Reshaping a minibinder for an Htaa domain

The target is an Htaa domain-containing protein from an Actinomycetes bacterium: MPNAPESSAHLTGLLWGLSGGFLTYLHRMNAHIQLSSGAGQTSTSDFYFPDQDQDQFDYHLLTGTLTFTGGVRVVAHHGLLNVAFVAPWLVISDRSVRLSVADERGESLPRIELADVSLPTPTCDGTTLMWSGAQTYLLESGLSLFGDAYPASTSLAPITLRIPWRE

The starting design is a 74-residue minibinder: MSLTMTVQLSEDSYAILEMDDDKPRLYIRYDDPDIPIRELDLDKETDLLTEEDKRKVRKGLILLYDKVQAAKKQ

The predicted pose of the binder on its target:
Amino acid sequence: MPNAPESSAHLTGLLWGLSGGFLTYLHRMNAHIQLSSGAGQTSTSDFYFPDQDQDQFDYHLLTGTLTFTGGVRVVAHHGLLNVAFVAPWLVISDRSVRLSVADERGESLPRIELADVSLPTPTCDGTTLMWSGAQTYLLESGLSLFGDAYPASTSLAPITLRIPWRE
Amino acid sequence: MSLTMTVQLSEDSYAILEMDDDKPRLYIRYDDPDIPIRELDLDKETDLLTEEDKRKVRKGLILLYDKVQAAKKQ
Repeated sequence: MPNAPESSAHLTGLLWGLSGGFLTYLHRMNAHIQLSSGAGQTSTSDFYFPDQDQDQFDYHLLTGTLTFTGGVRVVAHHGLLNVAFVAPWLVISDRSVRLSVADERGESLPRIELADVSLPTPTCDGTTLMWSGAQTYLLESGLSLFGDAYPASTSLAPITLRIPWRE
Repeated sequence: MSLTMTVQLSEDSYAILEMDDDKPRLYIRYDDPDIPIRELDLDKETDLLTEEDKRKVRKGLILLYDKVQAAKKQ
């Protein structure tokens, strides 16, 4: 059922480019990228993670948990680099926004807390709620997901979220 | 462009990382002069490293790559 008229402008889910330098390194080293559970990759190197029913999100308050599925695994250098980003969740509260992922086994819990997120003001076109280009900052608990190459607070690639609007 | 970096692995061994035109190379060197330096094949032999050494080496490779890219922009 997917087709060209349902281009990325209408696609709901989470888009994320990991880190620009990290992704460039992976590309230059011909890293093997494995996509699972509906994840994708755009021509501009962003990864796509499909949205789920957002049953734990309050559309009036714009708080709660947004959940996405899909997995991205990256392998380079005969397994020297072997990391995965699976099923990202975004927990939005009055005081913080946290991006987390499952471990490589795909278990929903416990989460690996990956980054603090600075959400912009969302936009809504009547059918889709969107946060575009939210800045992300690496947390101590997520350092291993990038091979320990970056310190905490390193700015990662921004995320873009699109979810169906519900009244 | 070619840059190198030395990464301590243990009390008596080091990794030497080289990035030559985006081509990484890995050598293991020991303080003991009777042990020859060995190139470790990044395509085939990284499973010979301990998990701790893998972390140090991949961190080093990424940092060295970033330094090469930064040098190209100047």

The site on the target includes a helical patch (Phe22, Thr24, Tyr25, Arg28 and Met29), a loop from His77 to Gly79 leading into strand residues Leu80 and Leu81, and a stretch from Phe146 to Tyr150. The binder meets it mainly with a helix and a loop. All structures and binding changes here come from computer prediction, not measurement.

Each step makes one or two swaps in the template, the best design so far, and is judged against it.

Problem: Binder Met19, on a strand, rests against target Met29, while loop residue Glu45 grazes target His78. Do M19K and E45G improve, impair or maintain binding?

Solution: They likely impair it. The model cannot place this variant confidently. Lysine may suit a greasy methionine neighbor poorly, and glycine may loosen the loop, but either swap could be responsible.

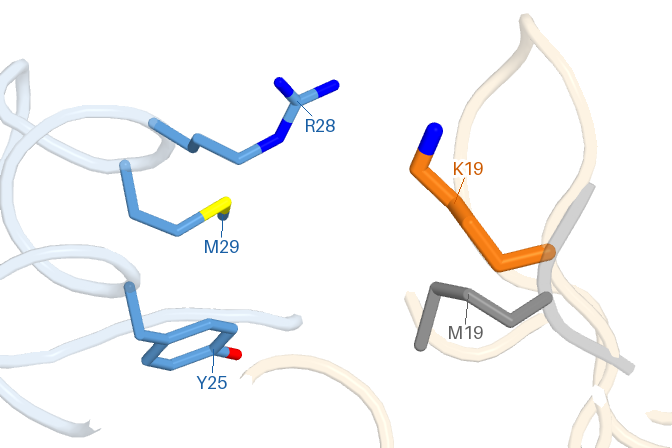
M19K near target Tyr25, Arg28 and Met29, with the old side chain gray, the new one orange and target residues blue. The close-ups each come from a single predicted structure, whose polar contacts are dashed; the text follows the consensus of the predictions, so the two can differ.

Problem: On the binder's helix, Arg55 brushes target Gly147 and Asp148, and Asp66 brushes target Tyr150. Do R55H and D66S make the binder less effective?

Solution: No, it is predicted to be about equally effective, so the template stays. His55 hydrogen bonds to target Asp148 and Ser66 to target Tyr150, but binder Lys44 and Thr46 lose their bonds to the target's histidine loop. Gains and losses may cancel.

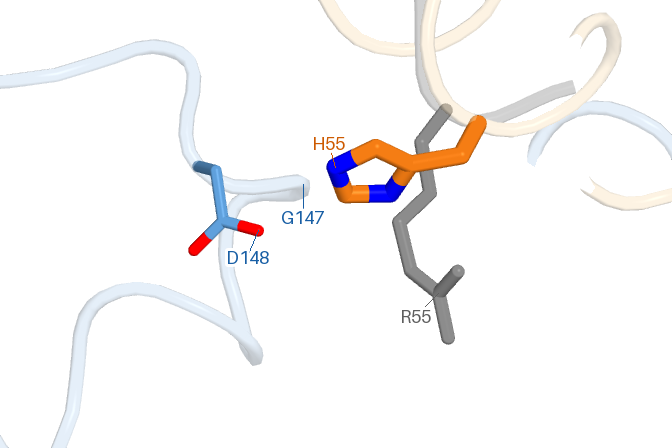
R55H beside target Gly147 and Asp148.

Problem: Binder loop residue Leu42 lightly touches target His77, His78 and Leu80, and helix residue Lys59 lies against target Asp148. Would L42F with K59R tend to improve or spoil binding?

Solution: The pair tends to spoil predicted binding, and no reliable complex emerges. Arginine keeps the positive charge, so crowding by phenylalanine is a plausible cause, though an unproven one.

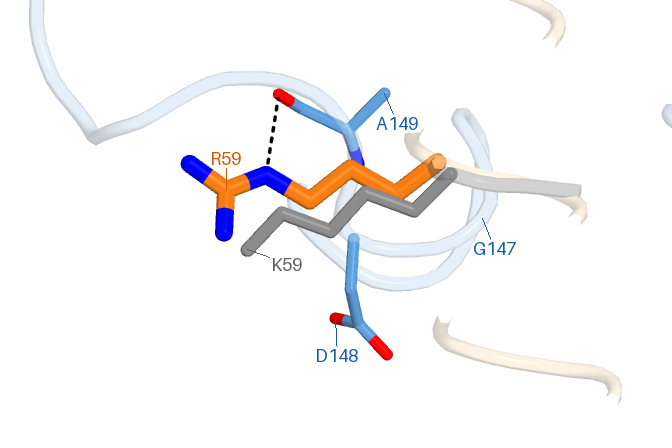
K59R near target Gly147, Asp148 and Ala149.

Problem: Tyr65, on the binder's helix, sits against target Thr24, Tyr25, Arg28 and Met29. Would you expect Y65F to help engagement?

Solution: No, here it should hinder engagement. The swap removes only a hydroxyl, yet the placement becomes uncertain. That hydroxyl has no evident hydrogen bond to the target, so the contacts leave this unexplained.

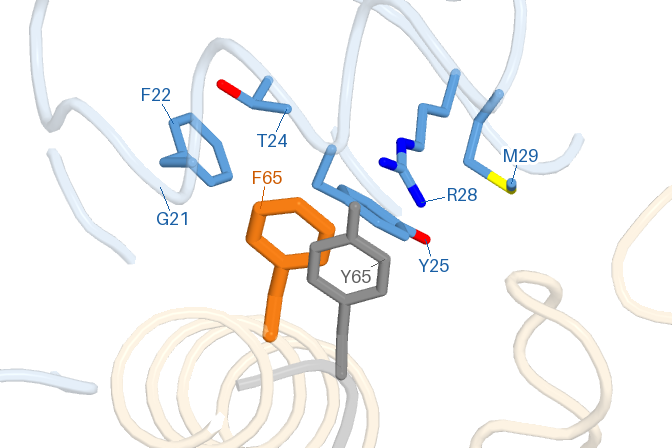
Y65F among target Thr24, Tyr25, Arg28 and Met29.

Problem: Binder helix residue Val57 touches target Leu80. Is it true that V57L would impair recognition?

Solution: Not true; predicted recognition improves, and V57L enters the template. Leu57 keeps the Leu80 contact, while binder Leu61 now meets target His77 and binder Asp22 leans on target Arg28. The longer hydrophobic side chain may seat the helix more snugly.

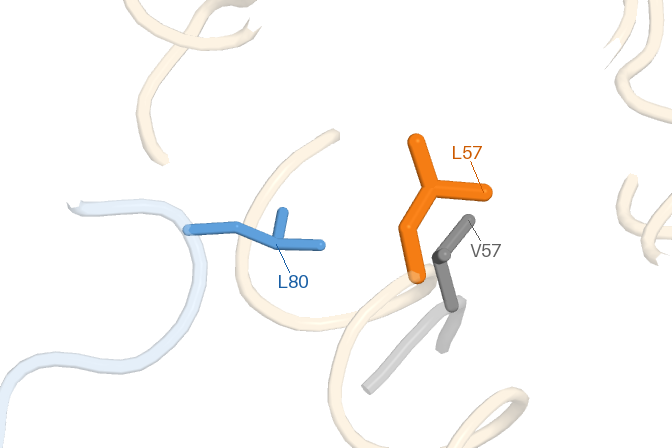
V57L next to target Leu80.

Problem: Along the binder's helix, Leu61 contacts target His77, and Tyr65 contacts target Tyr25, Arg28 and Met29. Do L61M and Y65F together represent an improvement?

Solution: Yes, a predicted improvement, and both are carried forward. Phe65 covers the same patch plus target Thr24, while Met61 only skims target Tyr25 and Leu80. Since Y65F alone hurt the starting design, its effect seems to depend on its surroundings. Flexible Met61, one helical turn away, or the earlier Leu57 may let the ring settle.

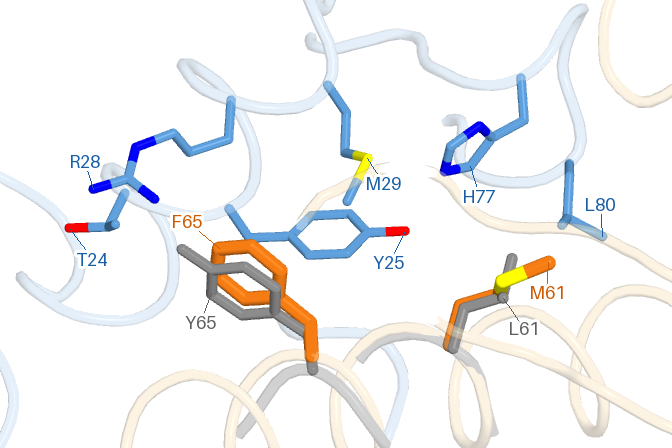
Y65F and L61M with target Thr24, Tyr25, Arg28, Met29, His77 and Leu80.

Problem: Binder Met61 makes only glancing contact with target Tyr25 and Leu80. Does M61W improve, impair or maintain binding?

Solution: It likely impairs binding severely, leaving no trustworthy arrangement of the two proteins. A space that accepts leucine or methionine is probably too tight for tryptophan's rigid double ring.

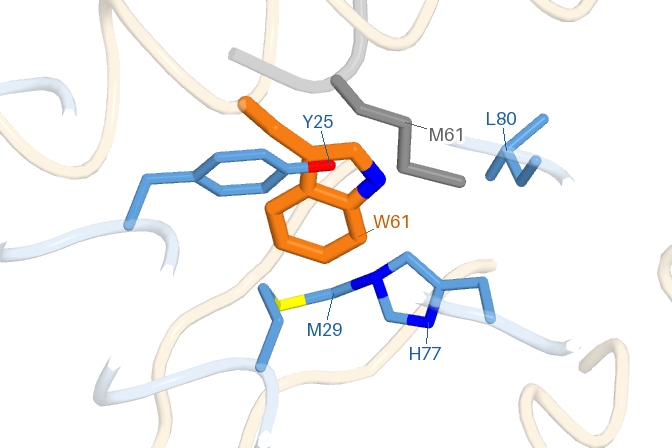
M61W near target Tyr25, Met29, His77 and Leu80.

Problem: Binder Leu42 sits at the fringe of target His77, His78 and Leu80. Does L42P make the binder less effective?

Solution: Yes, far less effective in the model, which finds no convincing fit. Proline restricts the backbone and may distort the adjoining binder loop, which bonds to target His78. A lightly touching residue can still matter for shape.

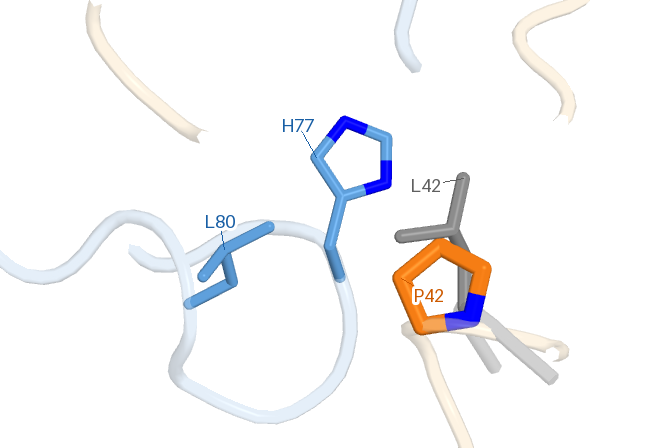
L42P near target His77 and Leu80.

Problem: Binder Thr46 hydrogen bonds to the backbone of target His77 and His78 and touches target Leu80; binder Lys59 meets target Asp148. Would T46I with K59R tend to improve or spoil binding?

Solution: They tend to spoil it, the model predicts. Ile46 lies against target Gly79 and Leu80 but has no hydroxyl for bonding, and binder Asp43 and Lys44 also lose their backbone bonds to His78. Arg59 gains a bond to the Asp148 backbone, which apparently cannot compensate.

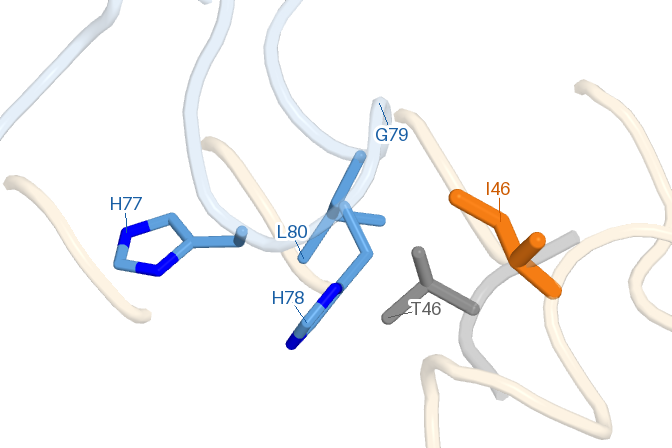
T46I beside target His77, His78, Gly79 and Leu80.

Problem: Binder helix residue Asp66 is just within reach of target Tyr150. Would you expect D66N to help engagement?

Solution: Yes, it should help, and Asn66 joins the template. The contacts are unchanged and offer no explanation. Removing a negative charge in the general vicinity of target Asp148 is one possibility.

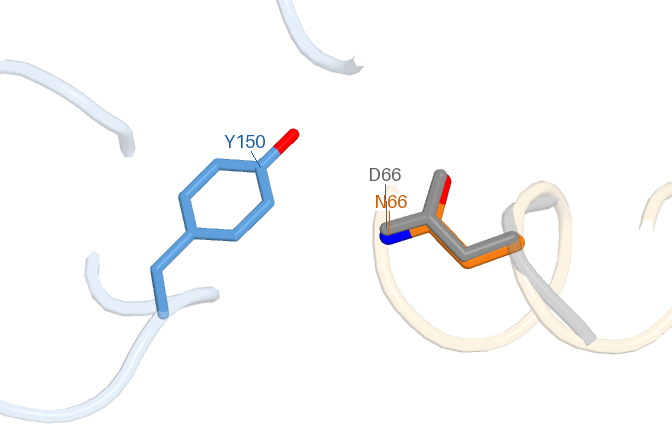
D66N beside target Tyr150.

Problem: Binder Leu42 skims target His77, His78 and Leu80, while binder Phe65 covers target Thr24, Tyr25, Arg28 and Met29. Is it true that L42I with F65Y would impair recognition?

Solution: True, predicted recognition suffers badly, and the docking becomes unreliable. The restored hydroxyl may no longer fit this template, or isoleucine's branching may disturb the loop. This step cannot separate the two.

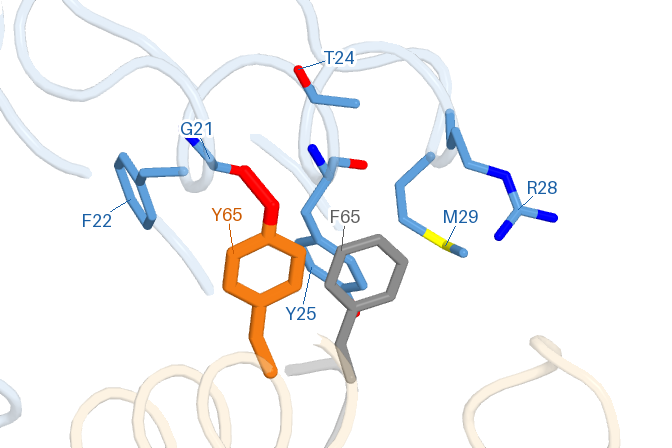
F65Y among target Thr24, Tyr25, Arg28 and Met29.

Problem: Binder loop residue Ile35 has no lasting target contact. Binder helix residue Arg58 bonds to the backbone of target Leu80 and lies against target Leu80, Leu81 and Gly147. Do I35K and R58L represent an improvement?

Solution: Yes, a computed improvement, and the template takes both. Leu58 gives up the hydrogen bond but keeps the same neighbors. Binder Met61 now presses on target His77 and Leu80, while binder Leu57 eases off Leu80. A nonpolar side chain plausibly suits the target's leucines, although Lys35, still away from the target, could contribute indirectly.

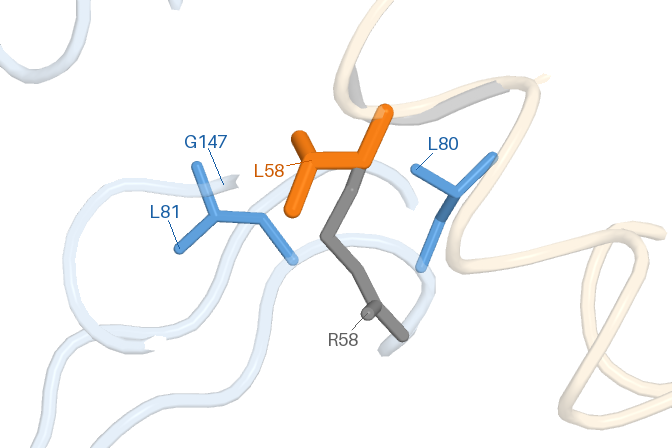
R58L against target Leu80, Leu81 and Gly147.

Problem: Binder loop residue Asp47 rests on target His78. Does D47S improve, impair or maintain binding?

Solution: It likely impairs binding greatly. Ser47 has no stable contact, binder Lys44 loses its bond to target His78, and binder Thr46 loses its bond to target His77. Aspartate may both complement the histidine and hold the loop in shape.

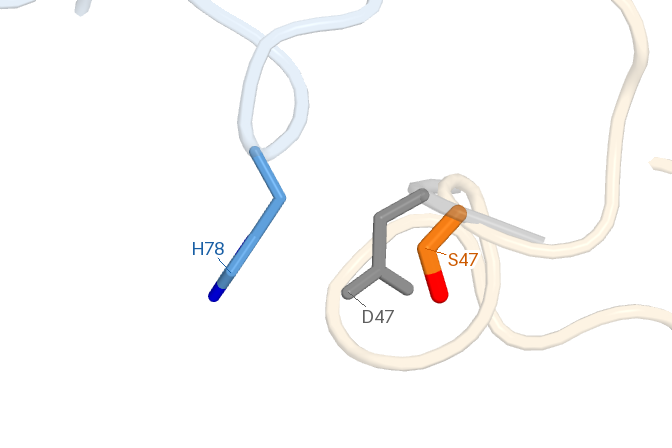
D47S near target His78.

Problem: Binder Leu42 grazes target His77, His78 and Leu80, and binder Asp43 makes a backbone hydrogen bond to His78. Do L42I and D43E make the binder less effective?

Solution: Yes, it is predicted to be less effective. Ile42 skims His77 and Leu80, Glu43 merely leans on His78, and the bonds from binder Lys44 and Thr46 disappear too. A salt bridge from binder Asp22 to target Arg28 does not rescue it. Even conservative swaps seem to shift this loop.

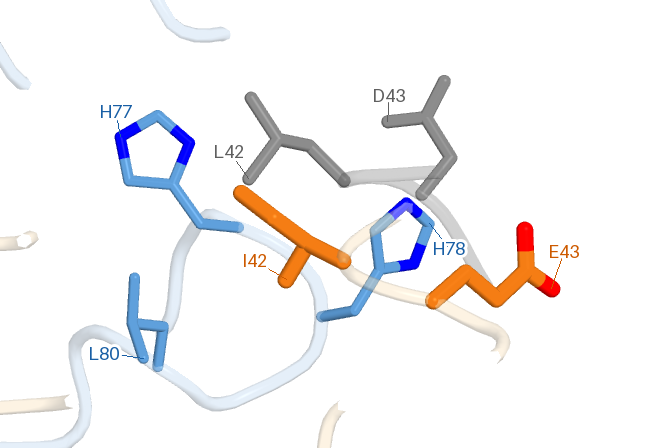
L42I and D43E beside target His77, His78 and Leu80.

Problem: Binder Asp43 has its backbone bond to target His78, and binder Lys59 lies against target Asp148. Would D43Y with K59E tend to improve or spoil binding?

Solution: They tend to spoil predicted binding, by a wide margin. Tyr43 touches His78, but the loop's hydrogen bonds to the target vanish, and Glu59 puts a negative charge against Asp148. Either change could account for the drop.

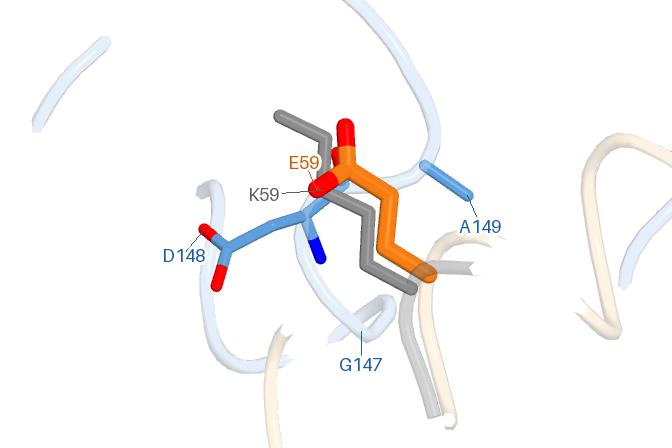
K59E near target Gly147, Asp148 and Ala149.

Problem: Binder Glu45 brushes target His78, and binder Phe65 spans target Thr24, Tyr25, Arg28 and Met29. Would you expect E45L with F65L to help engagement?

Solution: No, they should hinder it sharply, and the model settles on no dependable complex. Leucine may cover the helical patch less well than a flat ring, though the greasier loop could share the blame.

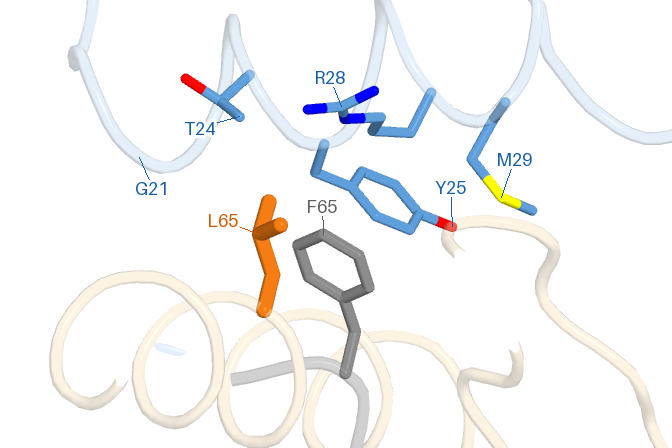
F65L facing target Thr24, Tyr25, Arg28 and Met29.

Problem: Binder Phe65 nestles against target Thr24, Tyr25, Arg28 and Met29. Is it true that F65T would impair recognition?

Solution: True, predicted recognition is greatly impaired. Thr65 reaches only Tyr25 and Arg28. Despite some new contacts elsewhere, binder Leu58 and Met61 leave target Leu80, and binder Lys44 loses its bond to target His78. The large ring appears to help position the whole helix.

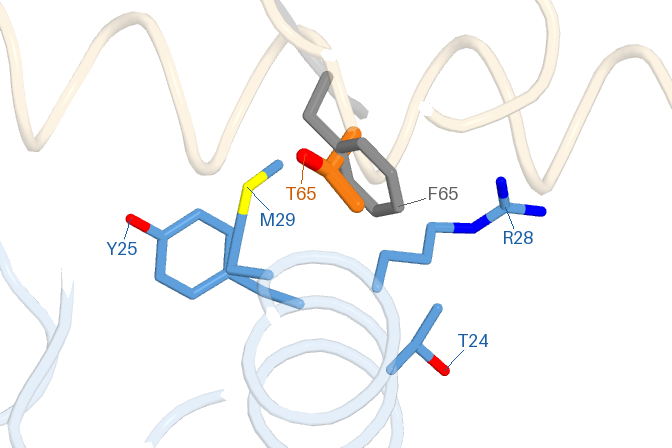
F65T facing target Thr24, Tyr25, Arg28 and Met29.

The best design carries I35K, V57L, R58L, L61M, Y65F and D66N. It has a confidently modelled interface and is predicted to bind far better than the start: MSLTMTVQLSEDSYAILEMDDDKPRLYIRYDDPDKPIRELDLDKETDLLTEEDKRKLLKGMILLFNKVQAAKKQ

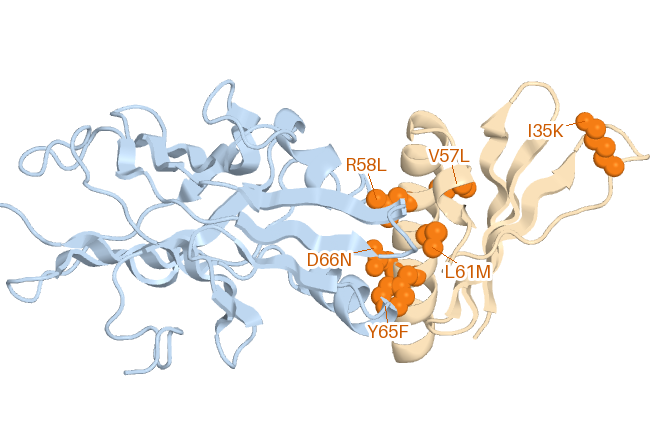
The final complex, with the target pale blue, the binder pale orange and side chains changed from the start shown as orange spheres.

The predictions favor a binder helix with a hydrophobic face. Leu58 lies against target Leu80 and Leu81, Met61 against His77 and Leu80, and Ile62, never varied, against Phe22, Tyr25 and Ala149. Position 65 needs an aromatic ring over the target's helical patch, with phenylalanine favored alongside Leu57 and Met61. Leucine is preferred to valine at 57, and asparagine to aspartate at 66.

Against target His77 and His78, the predictions favor the binder's original loop: Leu42, hydrogen bonds from Asp43, Lys44 and Thr46, and Asp47 resting on His78. Every variant that altered this loop fared worse, though only L42P and D47S were tested alone. Avoid proline at 42, serine at 47, tryptophan at 61 and a small side chain at 65, and be wary of a negative charge at 59, opposite target Asp148.